# Fitting a nanobody to a DUF503 protein

The surface this nanobody covers is mostly one face of a helix, where tyrosines and leucines sit among acidic side chains, together with part of a neighbouring strand. It belongs to the target, a DUF503 domain-containing protein from a Tissierellia bacterium.

Target sequence: MYSLTVKLTLFLPLSQSLKDKRRVRRAVIDRYQKKVLIKEVATQESWQSLTLGFALVSLRESDLYQQLDDLLYDITESGEVELQSRDFELVKL

Starting nanobody: QVQLVESGGGLVQAGGSLRLSCAASGFTSSIDRERWYRQAPGKEREWVAAISDLIDYAYYADSVKGRFTISRDNAKNTVYLQMNSLKPEDTAVYYCNVLTLDSRGRYSNYWGQGTQVTVSA

A model of the two together, with the target as the first chain:
């Protein structure tokens, strides 16, 4: 079994307030809530930065990288969310 | 016009090695992700390997992990698949696939013509 722990730092170019950020955060989290539990883990006071943490689990290592790659593709395709950084760590149990 | 040209396929004995190349030309958008797929006779096309700018990482199907390596030469706009310790089960047509992202956030998907790899026992 493999797990992939992920931290994403996202930039919200259209956000002008914490209210705008909360809308975007809710949209991202709700979009994936049936697949993965996502939490805001840093930058709570920033209205243009959204730092998300989550973990993925699979029997196959490649599934985790495909899921991460597809998630990043989906959340950035509209231009409302830009990826600033990504950190991840793979663990075999 | 956009072109993907695969090369390096051929006949090899089990345990041997081949290096496939995919030369990309005519792209006006940024290449986001490059992938290799393969299709054996009578089977569905299956994913083999990918190299991605989004996660800045190369990753592999379990069946080839440890034997195959994907790499990119940005100066030549060429992606390679180094295939070592080849098995008869690796016999297939290998396809290069490129995903591009334009300045409006639109993705476009491109396929090469394929190159035959045959691994004899």
């Amino acid at each position: 079994m493999y797990s992939l722990t992920v931290k994403l730092t996202l930039f919200l170019p259209l956000s002008q307030s914490l209210k705008d950020k909360r809308r975007v955060r809710r949209a991202v989290i709700d979009r994936y809530q049936k697949k993965v539990l996502i939490k805001e883990v840093a930058t709570q006071e920033s209205w243009q930065s959204l730092t998300l943490g989550f973990a993925l689990v699979s029997l196959r290592e490649s599934d985790l990288y495909q899921q991460l790659d597809d998630l990043l593709y989906d959340i950035t395709e509209s231009g409302e969310v830009e990826l600033q950084s990504r950190d991840f760590e793979l663990v075999k149990l | 016009q956009v072109q993907l040209v695969e090369s390096g396929g051929g006949l090899v004995q089990a345990g041997g090695s081949l290096r496939l190349s995919c030369a990309a030309s005519g792209f006006t958008s940024s290449i986001d992700r490059e992938r290799w797929y393969r299709q054996a006779p009578g089977k569905e096309r299956e994913w083999v390997a990918a190299i991605s700018d989004l996660i800045d990482y190369a990753y592999y199907a379990d069946s080839v992990k440890g034997r195959f390596t994907i790499s990119r030469d940005n100066a030549k706009n060429t992606v390679y698949l180094q295939m070592n310790s080849l098995k008869p089960e690796d016999t297939a047509v290998y396809y290069c696939n490129v995903l591009t992202l334009d300045s409006r956030g639109r993705y476009s998907n491109y396929w090469g013509q394929g190159t035959q790899v045959t691994v004899s026992a």

Every structure and effect described here comes from computational prediction, not measurement. Each trial edits the parent, meaning the best design so far. Numbering runs sequentially along each chain rather than following an antibody scheme.

## CDR3 and the target helix

Q: Does L99Y strengthen or weaken the complex?

A: It is predicted to strengthen it, and the edit is carried forward. The starting nanobody cannot be placed reliably on the target, whereas the new Y99 rests against target Y73. The aromatic ring probably helps settle the binder on the helix.

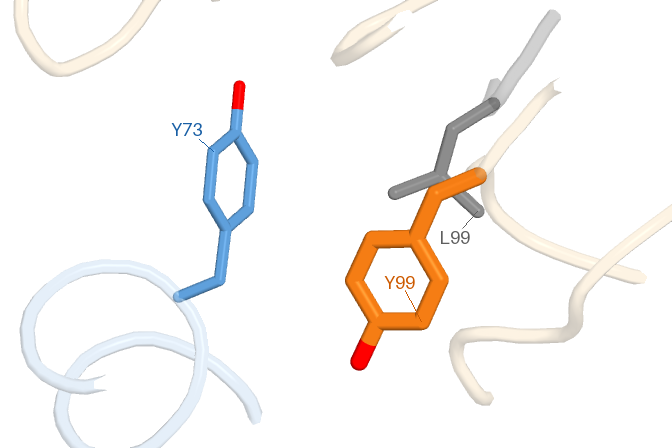
L99Y beside target Y73, with the old side chain gray, the new one orange and the target's residue blue. Only one of the repeated predictions is pictured each time, with dashes for its possible hydrogen bonds; the text counts only contacts that most of the models share.

## CDR2 across the helix and strand

Q: Does Y59L leave affinity intact?

A: No, predicted affinity drops sharply. The parent's Y59 lies against target Y65, Q66 and D69 and hydrogen-bonds to D69. Leucine has neither the flat ring nor the hydroxyl, and the variant finds no dependable binding position.

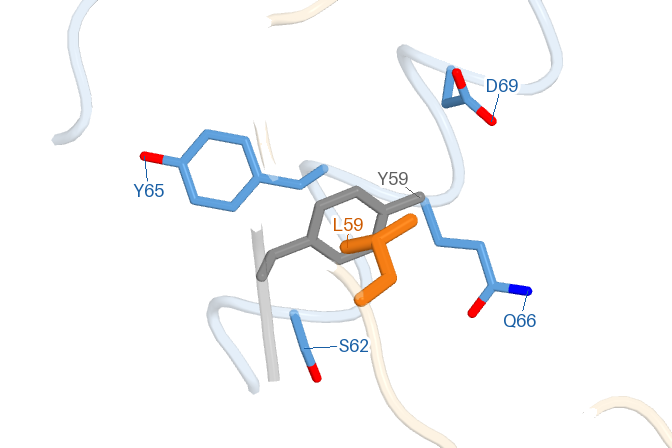
Y59L with target S62, Y65, Q66 and D69.

Q: Does binding rise after D56W?

A: No, predicted binding falls. Binder D56 only grazes target R86, while tryptophan presses against it. Binder I55 also gains target Y65, but binder L54 loses target L83, suggesting that the bulky ring shifts the loop at the expense of a more useful contact.

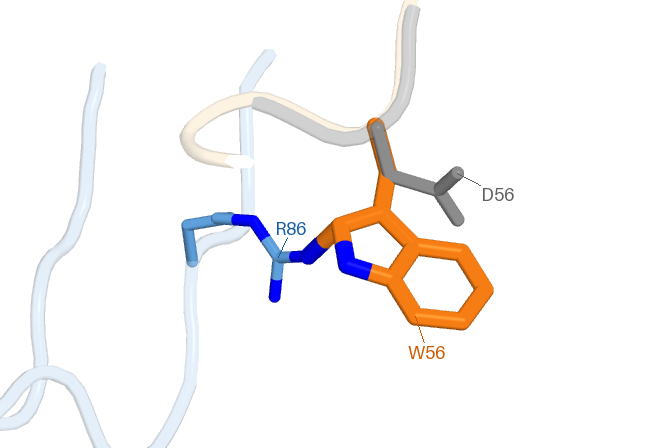
D56W beside target R86.

Q: How does D53W compare with the parent in affinity?

A: It is predicted to fall short. The backbone of binder D53 hydrogen-bonds to target Y73; the tryptophan loses that bond and merely brushes target R86. Binder I55 again picks up target Y65, apparently too little to compensate.

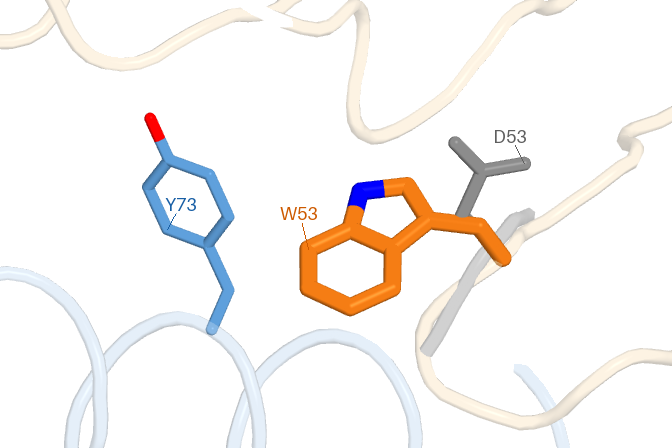
D53W beside target Y73.

Q: Does I55N strengthen or weaken the complex?

A: It weakens the modelled complex greatly. Binder I55 sits against target L68 and D69, and with asparagine no clear arrangement emerges. A polar amide is probably a poor partner for the target's leucine.

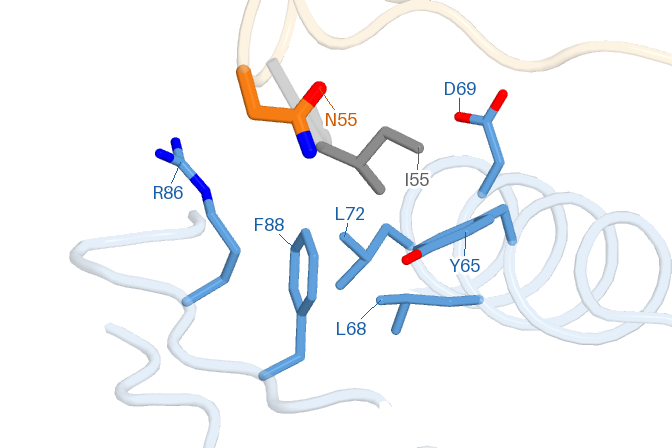
I55N laid onto the parent's pose, with target Y65, L68, D69, L72, R86 and F88.

Q: Is affinity intact after Y59H?

A: No, computed affinity drops steeply, and the binder's placement becomes uncertain. Histidine is aromatic and can hydrogen-bond, but it may be too short to cover target Y65 and Q66 while reaching D69 as tyrosine does.

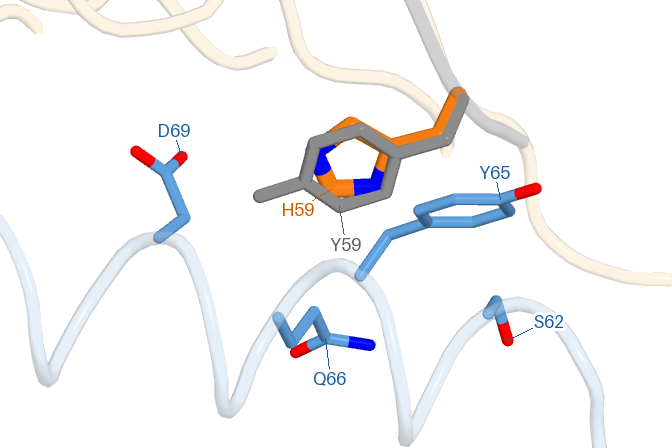
Y59H laid onto the parent's pose, with target S62, Y65, Q66 and D69.

Q: Does L54D raise binding?

A: No, predicted binding falls a long way. Binder L54 nestles among target L72, Y73 and L83, with its backbone hydrogen-bonded to target R86. Aspartate yields no reliable complex, probably because burying a charge in this hydrophobic patch is costly.

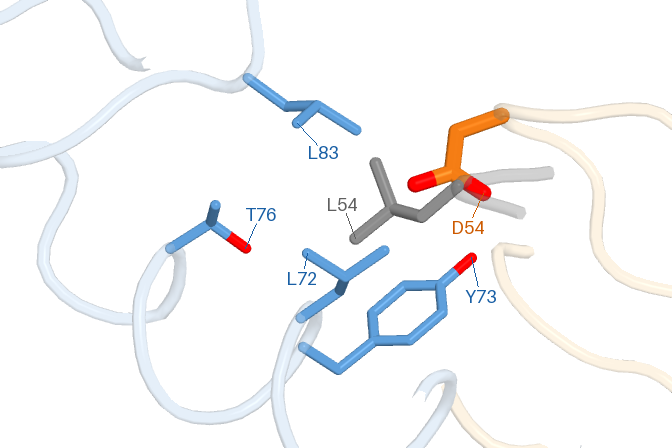
L54D laid onto the parent's pose, with target L72, Y73, T76 and L83.

Q: How does the affinity of I55D compare with the parent's?

A: It falls far short in the prediction, with no settled binding position. Aspartate removes the hydrophobic side chain that meets target L68, and its charge may also repel target D69.

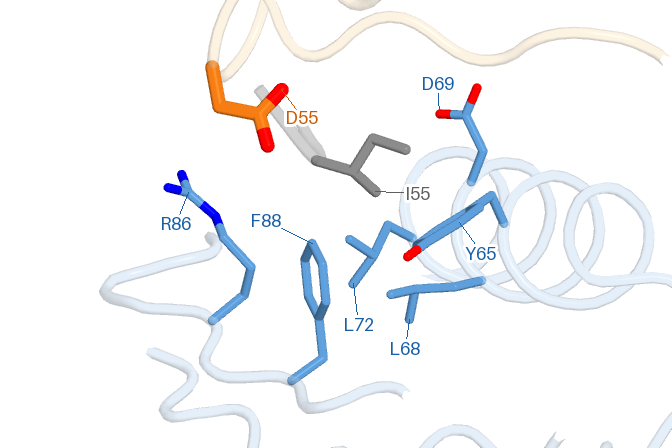
I55D laid onto the parent's pose, with target Y65, L68, D69, L72, R86 and F88.

Q: Does Y59N make the complex stronger or weaker?

A: Much weaker, as modelled, and the binder no longer docks convincingly. Asparagine can form hydrogen bonds, but it likely lacks the reach to target D69 and the broad surface that tyrosine lays over target Y65 and Q66.

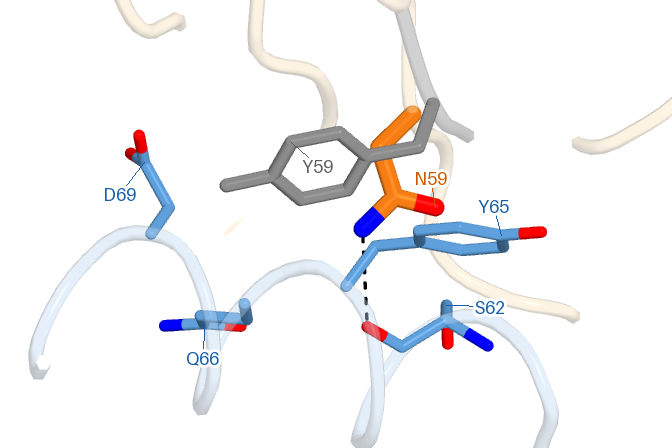
Y59N with target S62, Y65, Q66 and D69.

Q: Does S52T leave affinity intact?

A: No, expected affinity drops heavily. Binder S52 hydrogen-bonds to target D69. Threonine keeps a hydroxyl, yet the variant cannot be placed with confidence, which suggests there is little room for its extra methyl group.

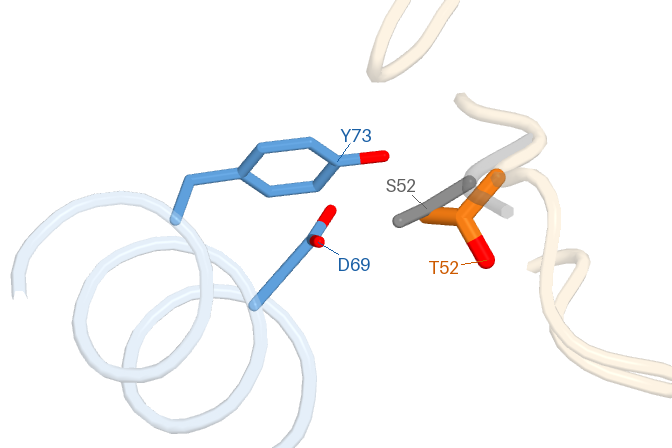
S52T laid onto the parent's pose, with target D69 and Y73.

Q: Does binding rise after Y59M?

A: No, predicted binding falls sharply, leaving no trustworthy arrangement. Methionine is long and hydrophobic, but its flexible chain probably replaces neither the ring against target Y65 nor the hydrogen bond to target D69.

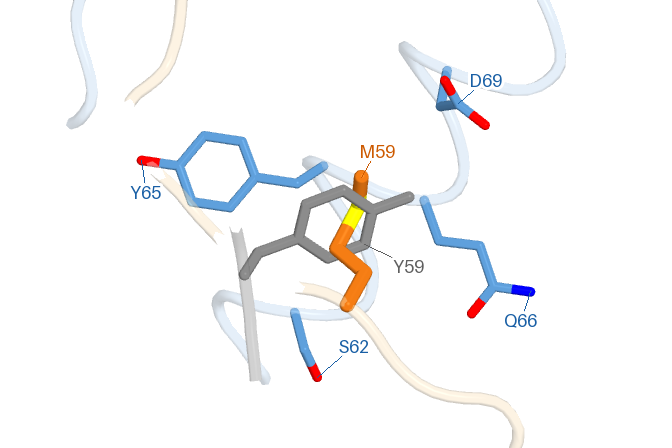
Y59M with target S62, Y65, Q66 and D69.

## CDR1 and the middle of the helix

Q: Does D32T strengthen or weaken the complex?

A: It strengthens the predicted complex and joins L99Y in the parent. Like aspartate, threonine touches target Y73 and bonds to it through the backbone, but it adds another hydrogen bond to that tyrosine.

Elsewhere, binder R35 gains a salt bridge to target D70, binder S52 a hydrogen bond to target Y73, and binder I55 contact with target Y65, while binder R33 loses its packing against target D69. Removing a negative charge near this acidic helix may help the loops settle.

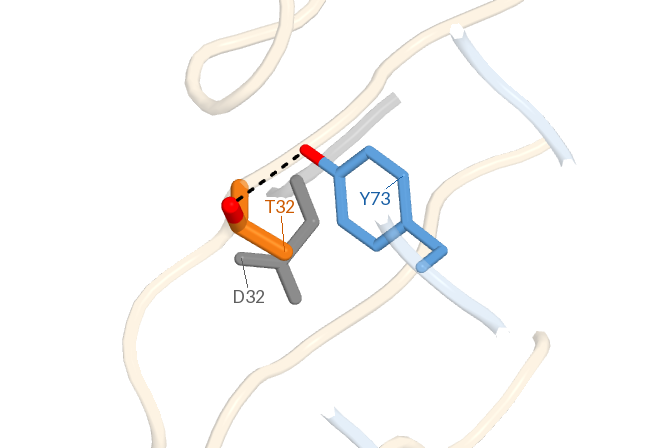
D32T beside target Y73.

## CDR2 and the hydrophobic patch

Q: Does I55L leave affinity unchanged?

A: No, predicted affinity actually increases, and the edit is kept. Isoleucine touches target Y65, L68, D69 and F88; leucine keeps the last three and trades Y65 for target L72. The two are equal in size and both hydrophobic, so branching farther from the backbone probably suits this patch better.

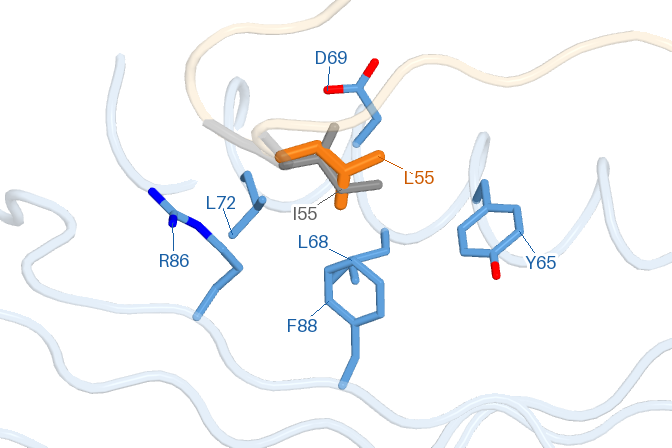
I55L with target Y65, L68, D69, L72, R86 and F88.

Q: Does Y57W raise binding?

A: No, computed binding falls steeply. Binder Y57 leans on target Y65 and F88, while the tryptophan variant has no well-defined position. The larger double ring may not fit this aromatic cluster.

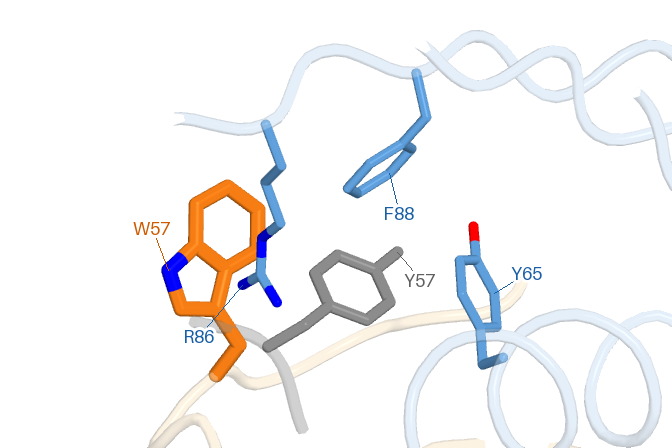
Y57W with target Y65, R86 and F88.

## Around the helix's C-terminal end

Q: How does Y107N compare with the parent in affinity?

A: It is predicted to fall far short. Binder Y107 lies against target Y73 and E77 and hydrogen-bonds to target T76. Asparagine offers only a hydrogen bond to target E77, and binder T32 loses one of its bonds to target Y73. The ring seems to support the neighbouring contacts as well as its own.

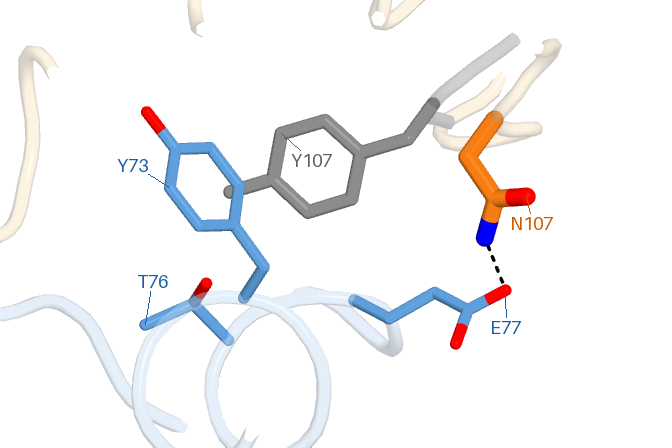
Y107N with target Y73, T76 and E77.

Q: Does L54Y strengthen or weaken the complex?

A: It greatly weakens the modelled complex. Tyrosine retains leucine's contacts with target L72, Y73, L83 and R86 and adds T76, but a backbone hydrogen bond to target Y73, present in this parent, disappears. Crowding is possible, though the contacts alone do not explain so large a loss.

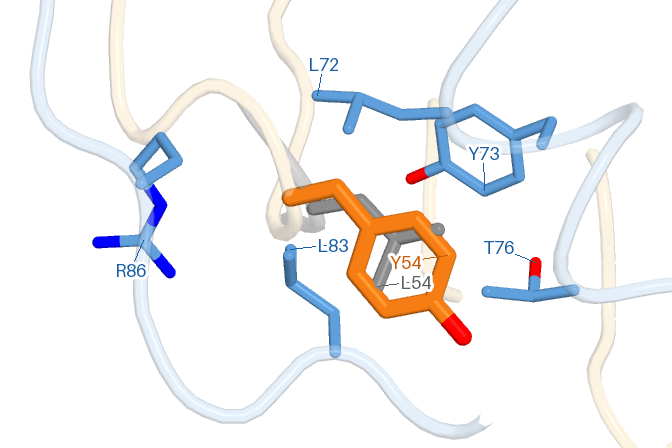
L54Y with target L72, Y73, T76, L83 and R86.

## Along CDR3 and CDR2

Q: Does R104S leave affinity intact?

A: Yes, predicted affinity is about the same, and the parent stays as it is. Neither arginine nor serine makes a lasting target contact from this CDR3 position, which likely explains the indifference.

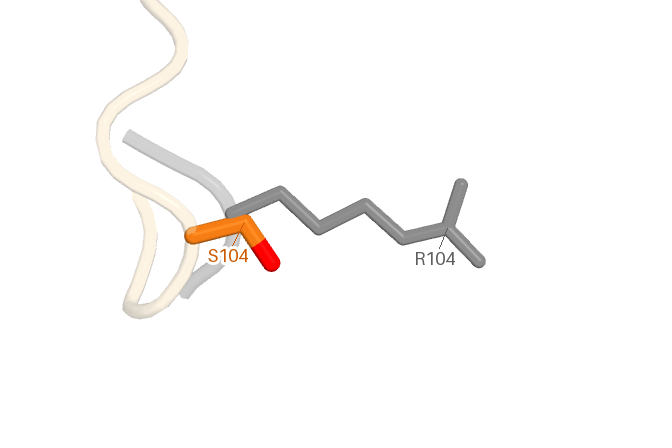
R104S, with no target residue close enough to draw.

Q: Does binding rise after Y59S?

A: No, expected binding falls sharply, and no reliable complex emerges. Serine retains a hydroxyl, but it is probably too short to reach target D69 or cover target Y65 and Q66.

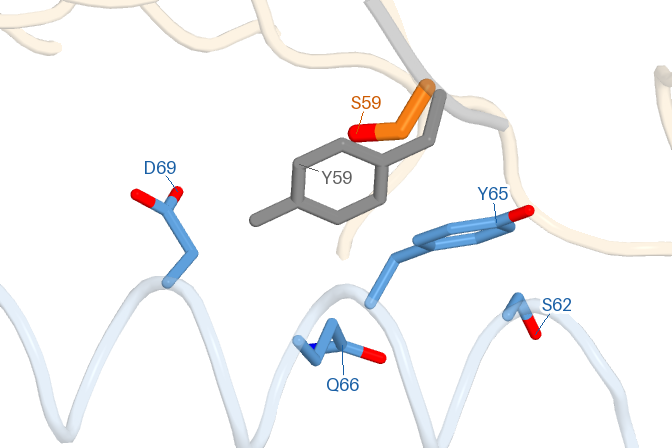
Y59S laid onto the parent's pose, with target S62, Y65, Q66 and D69.

## The whole interface

The best design is L99Y+D32T+I55L. It is predicted to bind far better than the starting nanobody, with a confidently modelled interface.

Final sequence: QVQLVESGGGLVQAGGSLRLSCAASGFTSSITRERWYRQAPGKEREWVAAISDLLDYAYYADSVKGRFTISRDNAKNTVYLQMNSLKPEDTAVYYCNVYTLDSRGRYSNYWGQGTQVTVSA

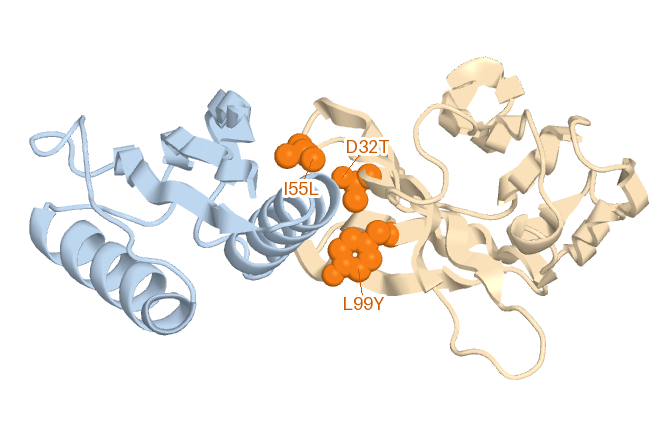
The final complex, with the target pale blue, the binder pale orange and the side chains changed by L99Y+D32T+I55L as orange spheres.

The predictions favor a binder that surrounds target Y73, using tyrosines at binder positions 99 and 107 and threonine at 32. The target's acidic D69 and D70 are met by salt bridges from binder R33 and R35 and hydrogen bonds from binder S52 and Y59. At position 59, tyrosine far outperforms every replacement tried, probably because it combines a broad ring with a distant hydroxyl.

Between helix and strand, the predictions favor leucines at binder positions 54 and 55 and tyrosine at 57, together covering target Y65, L68, L72, L83 and F88. They argue against aspartate at 54 or 55 and asparagine at 55 or 107. They also disfavor extra bulk in CDR2, whether threonine at 52, tyrosine at 54 or tryptophan at 53, 56 or 57.